Student: Which surface does this minibinder cover? The target is an NAD(P)-binding domain-containing protein from Actinomycetes.

Target sequence: MSTLAIFGATGKTGRRVLDRVLAAKYDVRVLVRDPEKLPRATRVQPSLTIVHGDVLNSADVDRTVRDSRVVLALFGQVKGSTKTLQADGTDNLVAAMSQHGVRRIVTLAGGGLRADGRDDLADFILTQIDDRTFIHQMPFVSN

Starting binder: MKNFAFVVAFELTEENEEKIREIIQALKQGKTFEEAYEKAEKAFKKLGFKVNFKPIFSLKEFKR

Structure prediction before any mutation:
């Protein structure tokens, strides 16, 4: 059994990825600030564990990452946040991964994709859970 | 290129953890494709960490 730890699951891309990994029968743990942003049908899925918290809180990140196999870091820049939000969240993620021996992280950067591009992006992100073709490379998606 | 996203997968080790953290942070600082690419490339080169930049222009051709 492999558990995916997903950060940013309530964002436009994150929701698409979450739906896909649940449909693919992964066990999933998500860290979300506002669990009610997830549909009730999603929240009640038995394979989904919801950690109510914030990526800027190291303890919340730690609880989400421990005993997972892959971290999906799908949170984008939040309007009105400092420029360090992504850096601080990344620091917490890497520290938790190091602490718990979690090796694989799939991270997302960029913007401006349309809705159909976000579907393609989510499909590609799922392939990176196990694919080794692009490890330590910089693939990017455009449509 | 109009709309884009980088999807980057890393495997962390004790030896590369700090380098990967810096690369992820540099990539996430870019607001445009060109800025994100430049910042990540500088971090890779500064840290001696090799990576091949590889565009994927159509996910249908990549096969999902």
């Amino acid at each position: 059994m492999s558990t995916l730890a997903i950060f940013g699951a309530t964002g436009k891309t994150g929701r698409r990825v979450l739906d896909r990994v649940l449909a693919a029968k992964y066990d999933v743990r998500v860290l979300v600030r506002d669990p009610e942003k997830l549909p009730r049908a999603t929240r009640v899925q038995p394979s989904l564990t919801i950690v109510h918290g914030d990526v800027l809180n190291s303890a919340d990140v730690d609880r989400t990452v421990r005993d997972s196999r892959v971290v999906l870091a799908l949170f984008g820049q939040v309007k009105g946040s400092t420029k360090t939000l992504q850096a601080d969240g990344t620091d917490n993620l890497v520290a938790a991964m190091s602490q718990h021996g979690v090796r694989r992280i799939v991270t997302l950067a960029g913007g401006g994709l349309r809705a159909d591009g976000r579907d393609d992006l989510a499909d590609f992100i799922l392939t990176q859970i196990d694919d080794r073709t692009f490890i330590h490379q910089m693939p990017f998606v455009s449509n | 290129m109009k709309n884009f996203a980088f999807v980057v997968a890393f495997e962390l080790t004790e030896e590369n953890e700090e380098k990967i953290r810096e690369i992820i942070q540099a990539l996430k600082q870019g607001k445009t494709f060109e800025e994100a690419y430049e910042k990540a490339e500088k971090a890779f080169k500064k840290l001696g960490f090799k990576v091949n930049f590889k565009p994927i222009f159509s996910l249908k051709e990549f096969k999902r």

Tutor: It covers the target strands around I105 to G111 and H136 to S142, plus the flanking helices. Binder residues 4 to 12 pair with those strands through backbone hydrogen bonds, while the binder's first helix lies against target Q86 to S98. The binder has 64 residues, so every higher number here belongs to the target. All structures and effects on binding are computed estimates, plausible but unmeasured. Each round modifies the best design so far, the reference.

Student: F4Y: keep or toss, binding-wise?

Tutor: Keep; predicted binding improves, and this becomes the reference. Either ring, on the binder's first strand, rests against target G110, but the backbone hydrogen bond moves from G111 to G112, and binder N3 loses its G112 contact. The new hydroxyl has no evident partner, so the gain may come from how the strand settles.

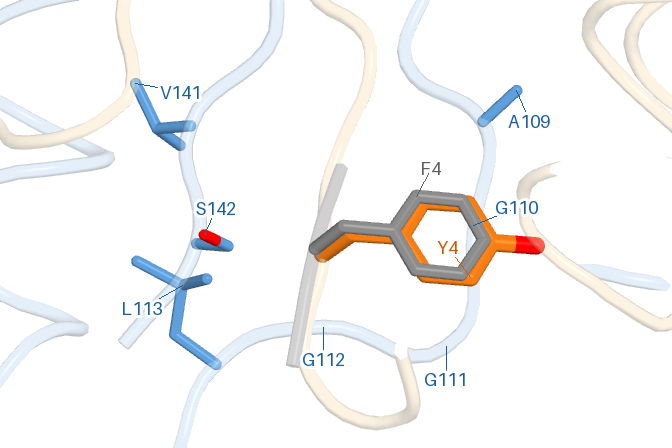
F4Y beside target G110, G111 and G112, with the old side chain gray, the new one orange and target residues blue. These views use one predicted model apiece and draw its polar contacts as dashes; the text goes by what most predictions agree on, which may be fewer bonds.

Student: Would F6A with F57K hurt how this binder sticks?

Tutor: Yes, it's predicted to hurt. In the first strand, alanine keeps the backbone bond to target A109 but gives up the ring's contacts with M138 and F140. Loop position 57 only grazes the target either way. Lost hydrophobic packing is the likelier cause, though the changes came together.

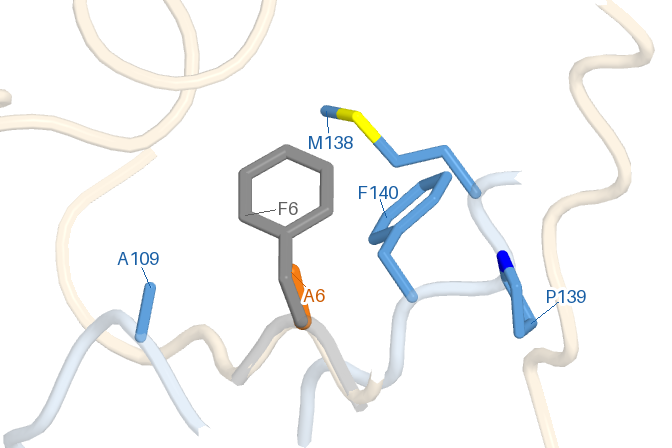
F6A with target A109, M138 and F140.

Student: Is the F6L, F33Y, N52R variant better, worse or the same as the reference?

Tutor: Worse, by prediction. Binder L6 still reaches target M138 but misses F140. Y33, in the second helix, retains the F140 contact, and loop position 52 stays marginal. Leucine may cover this patch less fully than phenylalanine, but its effect isn't isolated.

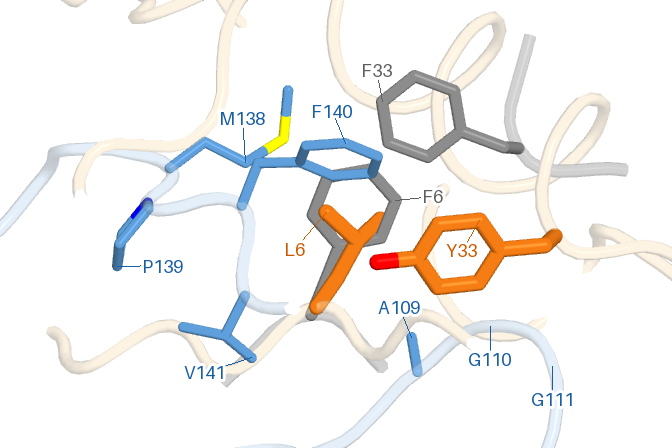
F6L and F33Y near target M138 and F140.

Student: Is R21Y with I24V likely to be harmful to binding?

Tutor: Yes, it's expected to be very harmful. Both sit in the first helix. Tyrosine still touches target D91 but loses arginine's salt bridge to it and the contact with V94. The shorter valine keeps T90 while losing I105 and T107. Charge pairing and hydrophobic filling could both matter.

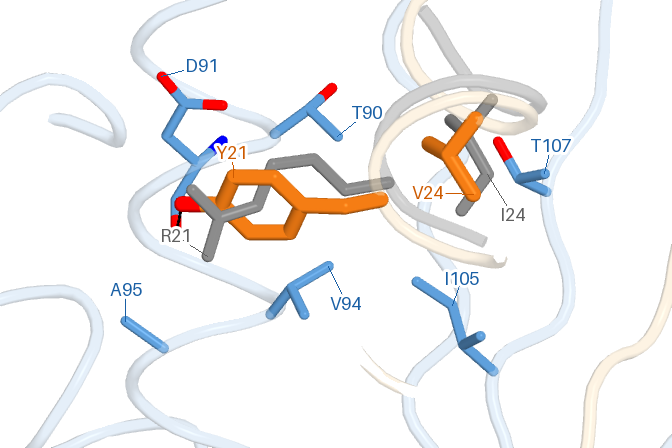
R21Y and I24V facing target T90, D91, V94, I105 and T107.

Student: How do K28N and N52T affect affinity?

Tutor: They have no discernible effect on predicted affinity, so the reference stays. Binder K28, in the first helix, touched target Q86 and hydrogen-bonded to the L108 backbone; asparagine only brushes them. T52 gains firmer contact with Q137. These shifts may be minor, or they may cancel.

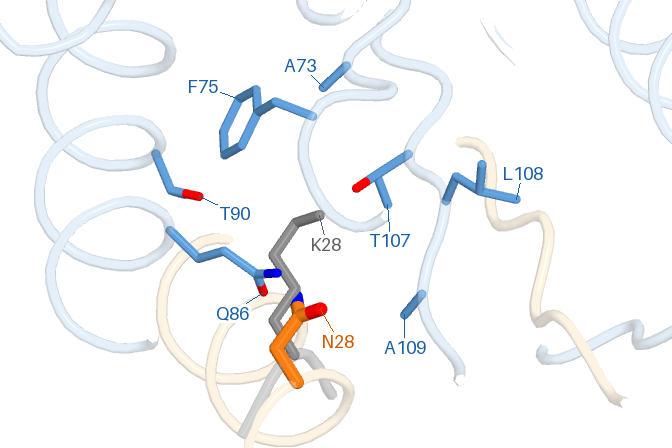
K28N near target Q86, L108 and A109.

Student: Does F6R with K28L improve or worsen binding?

Tutor: It worsens predicted binding greatly. Binder R6 still contacts target M138 and F140, even adding a hydrogen bond to the M138 backbone, but neighbouring V7 loses its backbone bond to P139. L28 keeps Q86 and cannot make lysine's bond to L108. Placing a charge in a hydrophobic patch is a plausible cost.

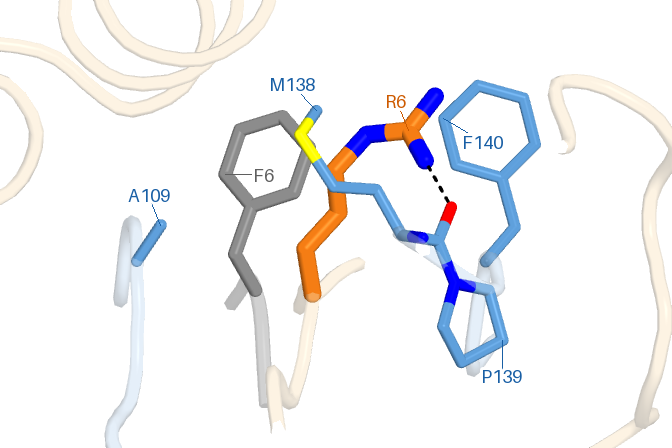
F6R with target M138, P139 and F140.

Student: F33M: keep or toss?

Tutor: Toss; modelled binding worsens. Methionine still meets target F140 and adds G110, while binder Y4 shifts from G110 and G112 toward F140 and S142. A rigid ring at 33 probably supports this corner better than a flexible chain.

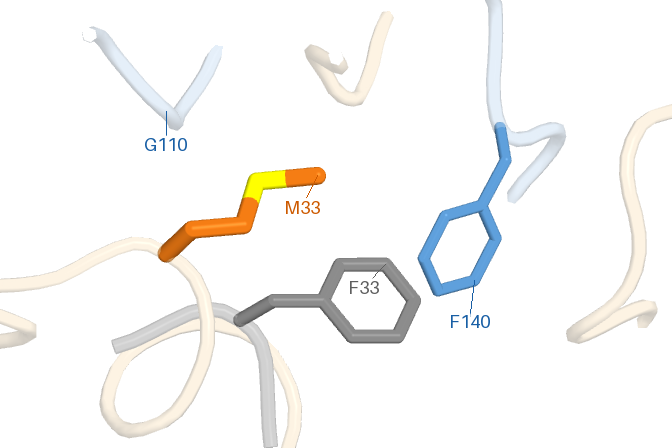
F33M beside target G110 and F140.

Student: Would Y37R hurt the binder's hold?

Tutor: No, the prediction shows no real effect, and the reference is unchanged. Binder Y37, in the second helix, leans on target M138, whereas arginine finds no lasting partner. That contact seems dispensable, perhaps because binder F6 also covers M138.

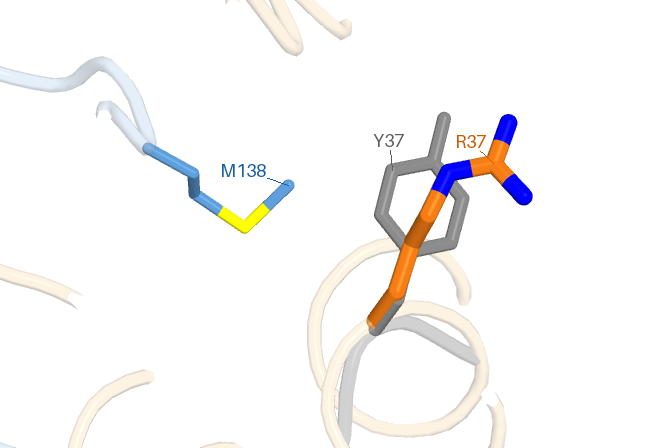
Y37R near target M138.

Student: Is the K28H, Y37D variant better, worse or the same?

Tutor: Worse, as computed. Binder H28 trades the bond to the target's L108 backbone for one to Q86 and touches A109. D37 scarcely reaches M138, and binder N3 and V7 lose backbone bonds. Both positions have tolerated other replacements, so the cost may be specific to histidine, aspartate or their combination.

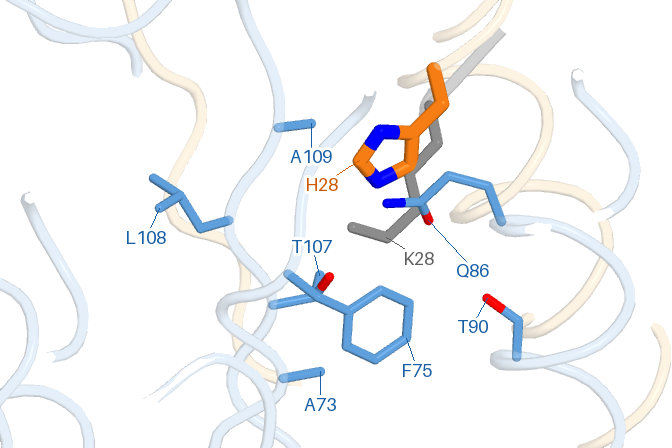
K28H among target Q86, L108 and A109.

Student: Are A5M and R21F likely to be harmful?

Tutor: No, they're predicted to be neutral, and neither is carried forward. In the first strand, methionine keeps alanine's contact with target L121 and adds L108, A109, G110 and L113. F21 touches T90 and D91 but forfeits the salt bridge, and binder Q25 loses its hydrogen bonds. Extra packing may offset those polar losses.

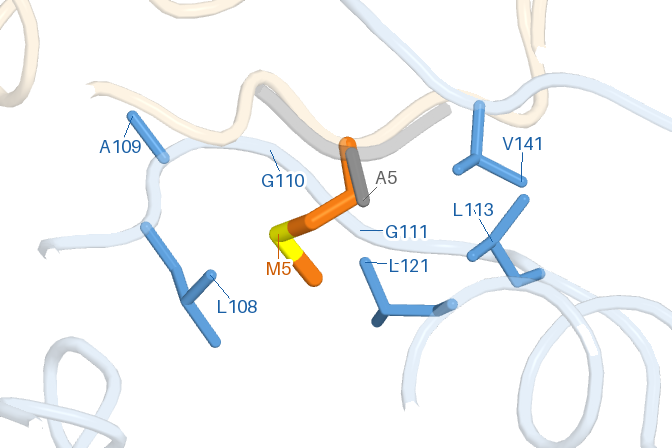
A5M among target L108, L113 and L121.

Student: What is the effect of K50P and K54V on affinity?

Tutor: Predicted affinity increases, and both changes enter the reference. K54, in the third strand, had no stable target contact in the previous reference. Valine nestles against target F134 and Q137 and forms backbone hydrogen bonds with M138 and F140, consistent with its preference for strands. Position 50 stays off the target, though proline could contribute by stiffening its loop.

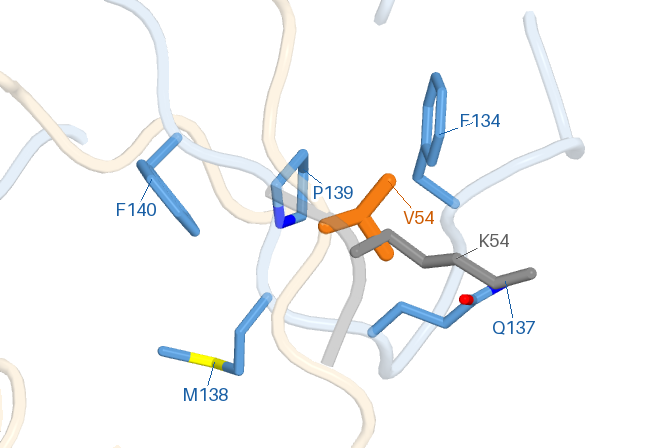
K54V with target F134, Q137, M138 and F140.

Student: Can you tell me whether A9I with F49V improves or worsens binding?

Tutor: It worsens it in the prediction. In the second strand, isoleucine keeps the backbone bond to target H136 and adds contacts with R104, V106, Q128 and I135. Loop position 49 has no persistent target contact before or after. The contacts don't explain the decline; losing that ring might disturb the binder's own packing.

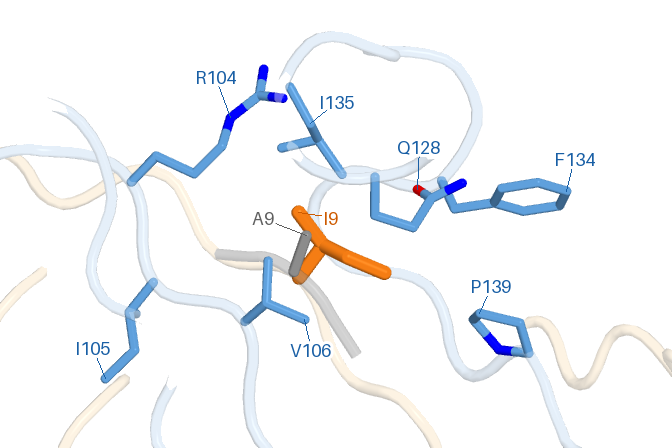
A9I among target R104, V106, Q128 and I135.

Student: A5S, V8P and L59N: keep or toss?

Tutor: Either; computed binding is about the same, so the reference stands. Binder S5 retains target L121 and the backbone bond to V141. P8, between the first two strands, preserves valine's contacts and fits more closely against T107. In a later loop, N59 gives up leucine's packing with F124 and V141. Gains and losses may balance.

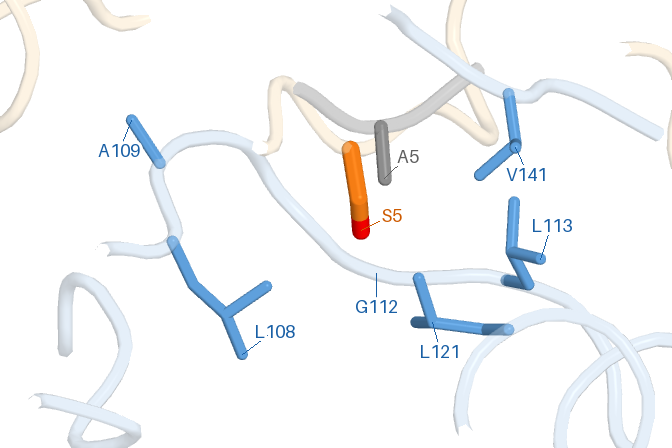
A5S near target G112, L121 and V141.

Student: Would F33L, A36L and R64K hurt how it sticks?

Tutor: Yes, they're predicted to hurt badly. In the second helix, L33 still touches target F140 and L36 reaches A109, while terminal K64 loses T127. Binder V51, P55 and I56 all shed contacts, suggesting that reshaping the helix unsettles the region around the third strand. No single change can be blamed.

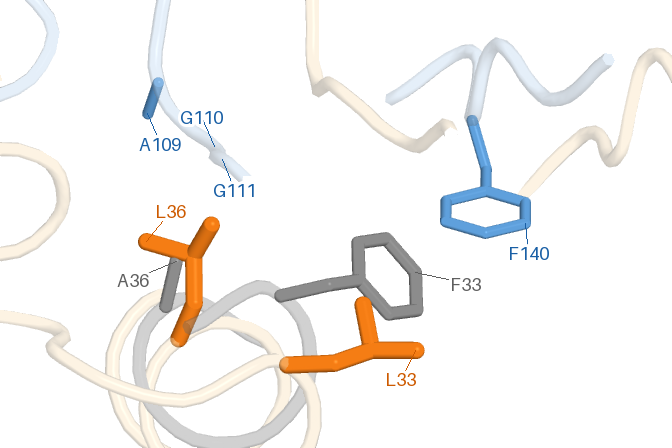
F33L and A36L beside target A109, G110 and F140.

Student: Is E11R with Q25R likely to be harmful?

Tutor: Yes, severely so, by prediction. Binder E11, in the second strand, formed salt bridges with target R104 and R132; arginine puts a positive charge beside them. In the first helix, R25 replaces glutamine's hydrogen bonds with a salt bridge to D91. The repulsion probably outweighs that attraction.

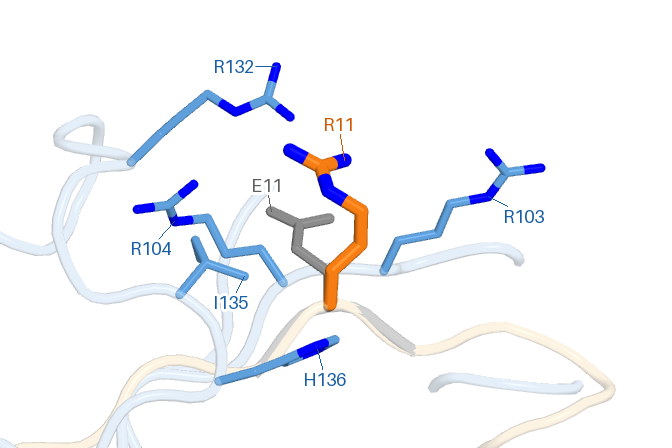
E11R facing target R103, R104 and R132.

Student: Is the V8P, A9I, Q25K variant better, worse or the same as the reference?

Tutor: Better in predicted binding, so it becomes the reference. Binder P8 adds contact with target T107. I9 reaches V106, Q128, F134, I135 and P139 and gains a backbone bond to Q137. K25 exchanges glutamine's hydrogen bonds for a salt bridge with D91. None is isolated, and since A9I also appeared in a losing pair, its companions evidently matter.

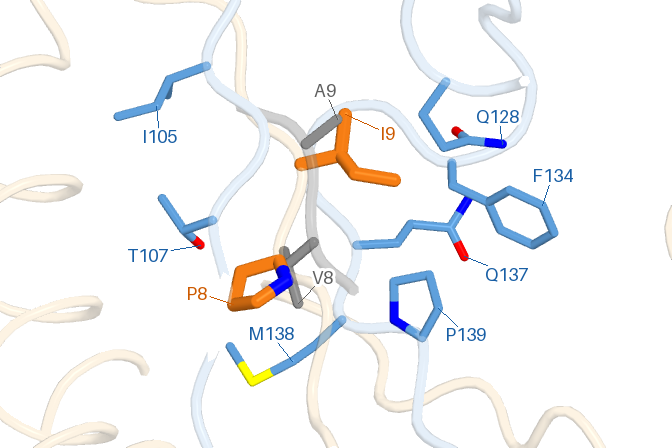
A9I and V8P with target T107, Q128, F134 and M138.

Student: Does F6A alone improve or worsen binding?

Tutor: It sharply worsens modelled binding. Alanine retains the backbone bond to target A109 and some contact with F140, but loses M138. This time the change is isolated, which supports the idea that the phenyl ring's bulk is needed in this patch.

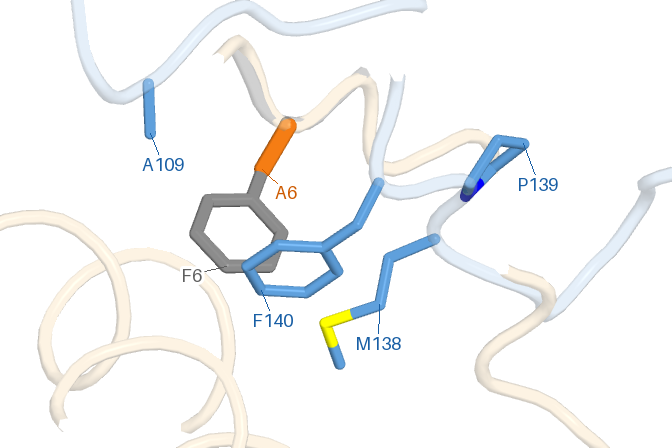
F6A beside target A109, M138 and F140.

Student: How would you evaluate the effect of F33M, V51L and V54L on affinity?

Tutor: Expected affinity decreases steeply. Binder M33 keeps target F140, but loop residue L51 loses Q137 and M138. L54 holds only F134, without valine's backbone bonds to M138 and F140, and its neighbours lose contacts too. Disrupted strand pairing probably adds to the penalty F33M showed alone.

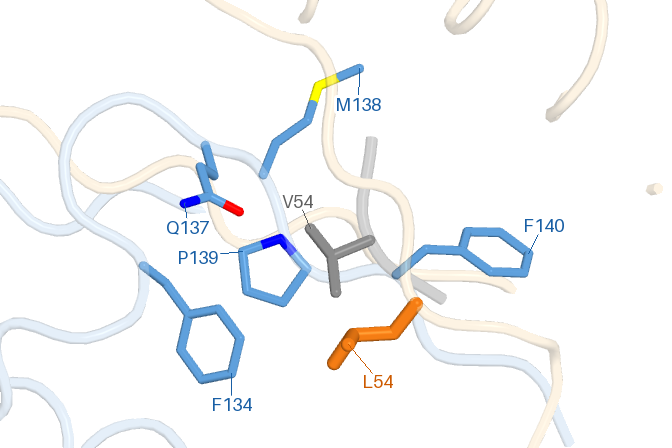
V54L near target F134, Q137, M138 and F140.

Student: Which design comes out best overall?

Tutor: The one carrying F4Y, V8P, A9I, Q25K, K50P and K54V. It is predicted to bind far better than the start, with a confidently modelled interface.

Final binder: MKNYAFVPIFELTEENEEKIREIIKALKQGKTFEEAYEKAEKAFKKLGFPVNFVPIFSLKEFKR

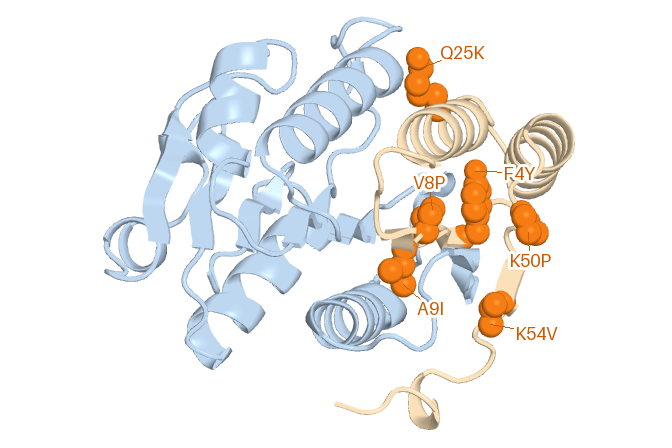
The whole final complex, with the target pale blue, the binder pale orange and side chains that differ from the start as orange spheres.

Student: So what does this target want from a binder?

Tutor: The predictions favor backbone pairing along the target's strands, through binder residues 3 to 12 and 52 to 56, with hydrophobic cover over target M138 and F140. Single changes support tyrosine at binder position 4 and phenylalanine at 6 and 33. Grouped changes suggest valine at 51 and 54 and isoleucine at 24, while P8, I9 and P50 have support only as parts of improved combinations.

They also favor complementary charges: binder E11 against target R104 and R132, and binder R21 and K25 against target D91. Positions 5, 28 and 37 appear to allow some variety. The predictions argue against a smaller or charged residue at 6, removing the ring at 33, a positive charge at 11, and changes that loosen the third strand's pairing. Added contacts alone do not guarantee better predicted binding.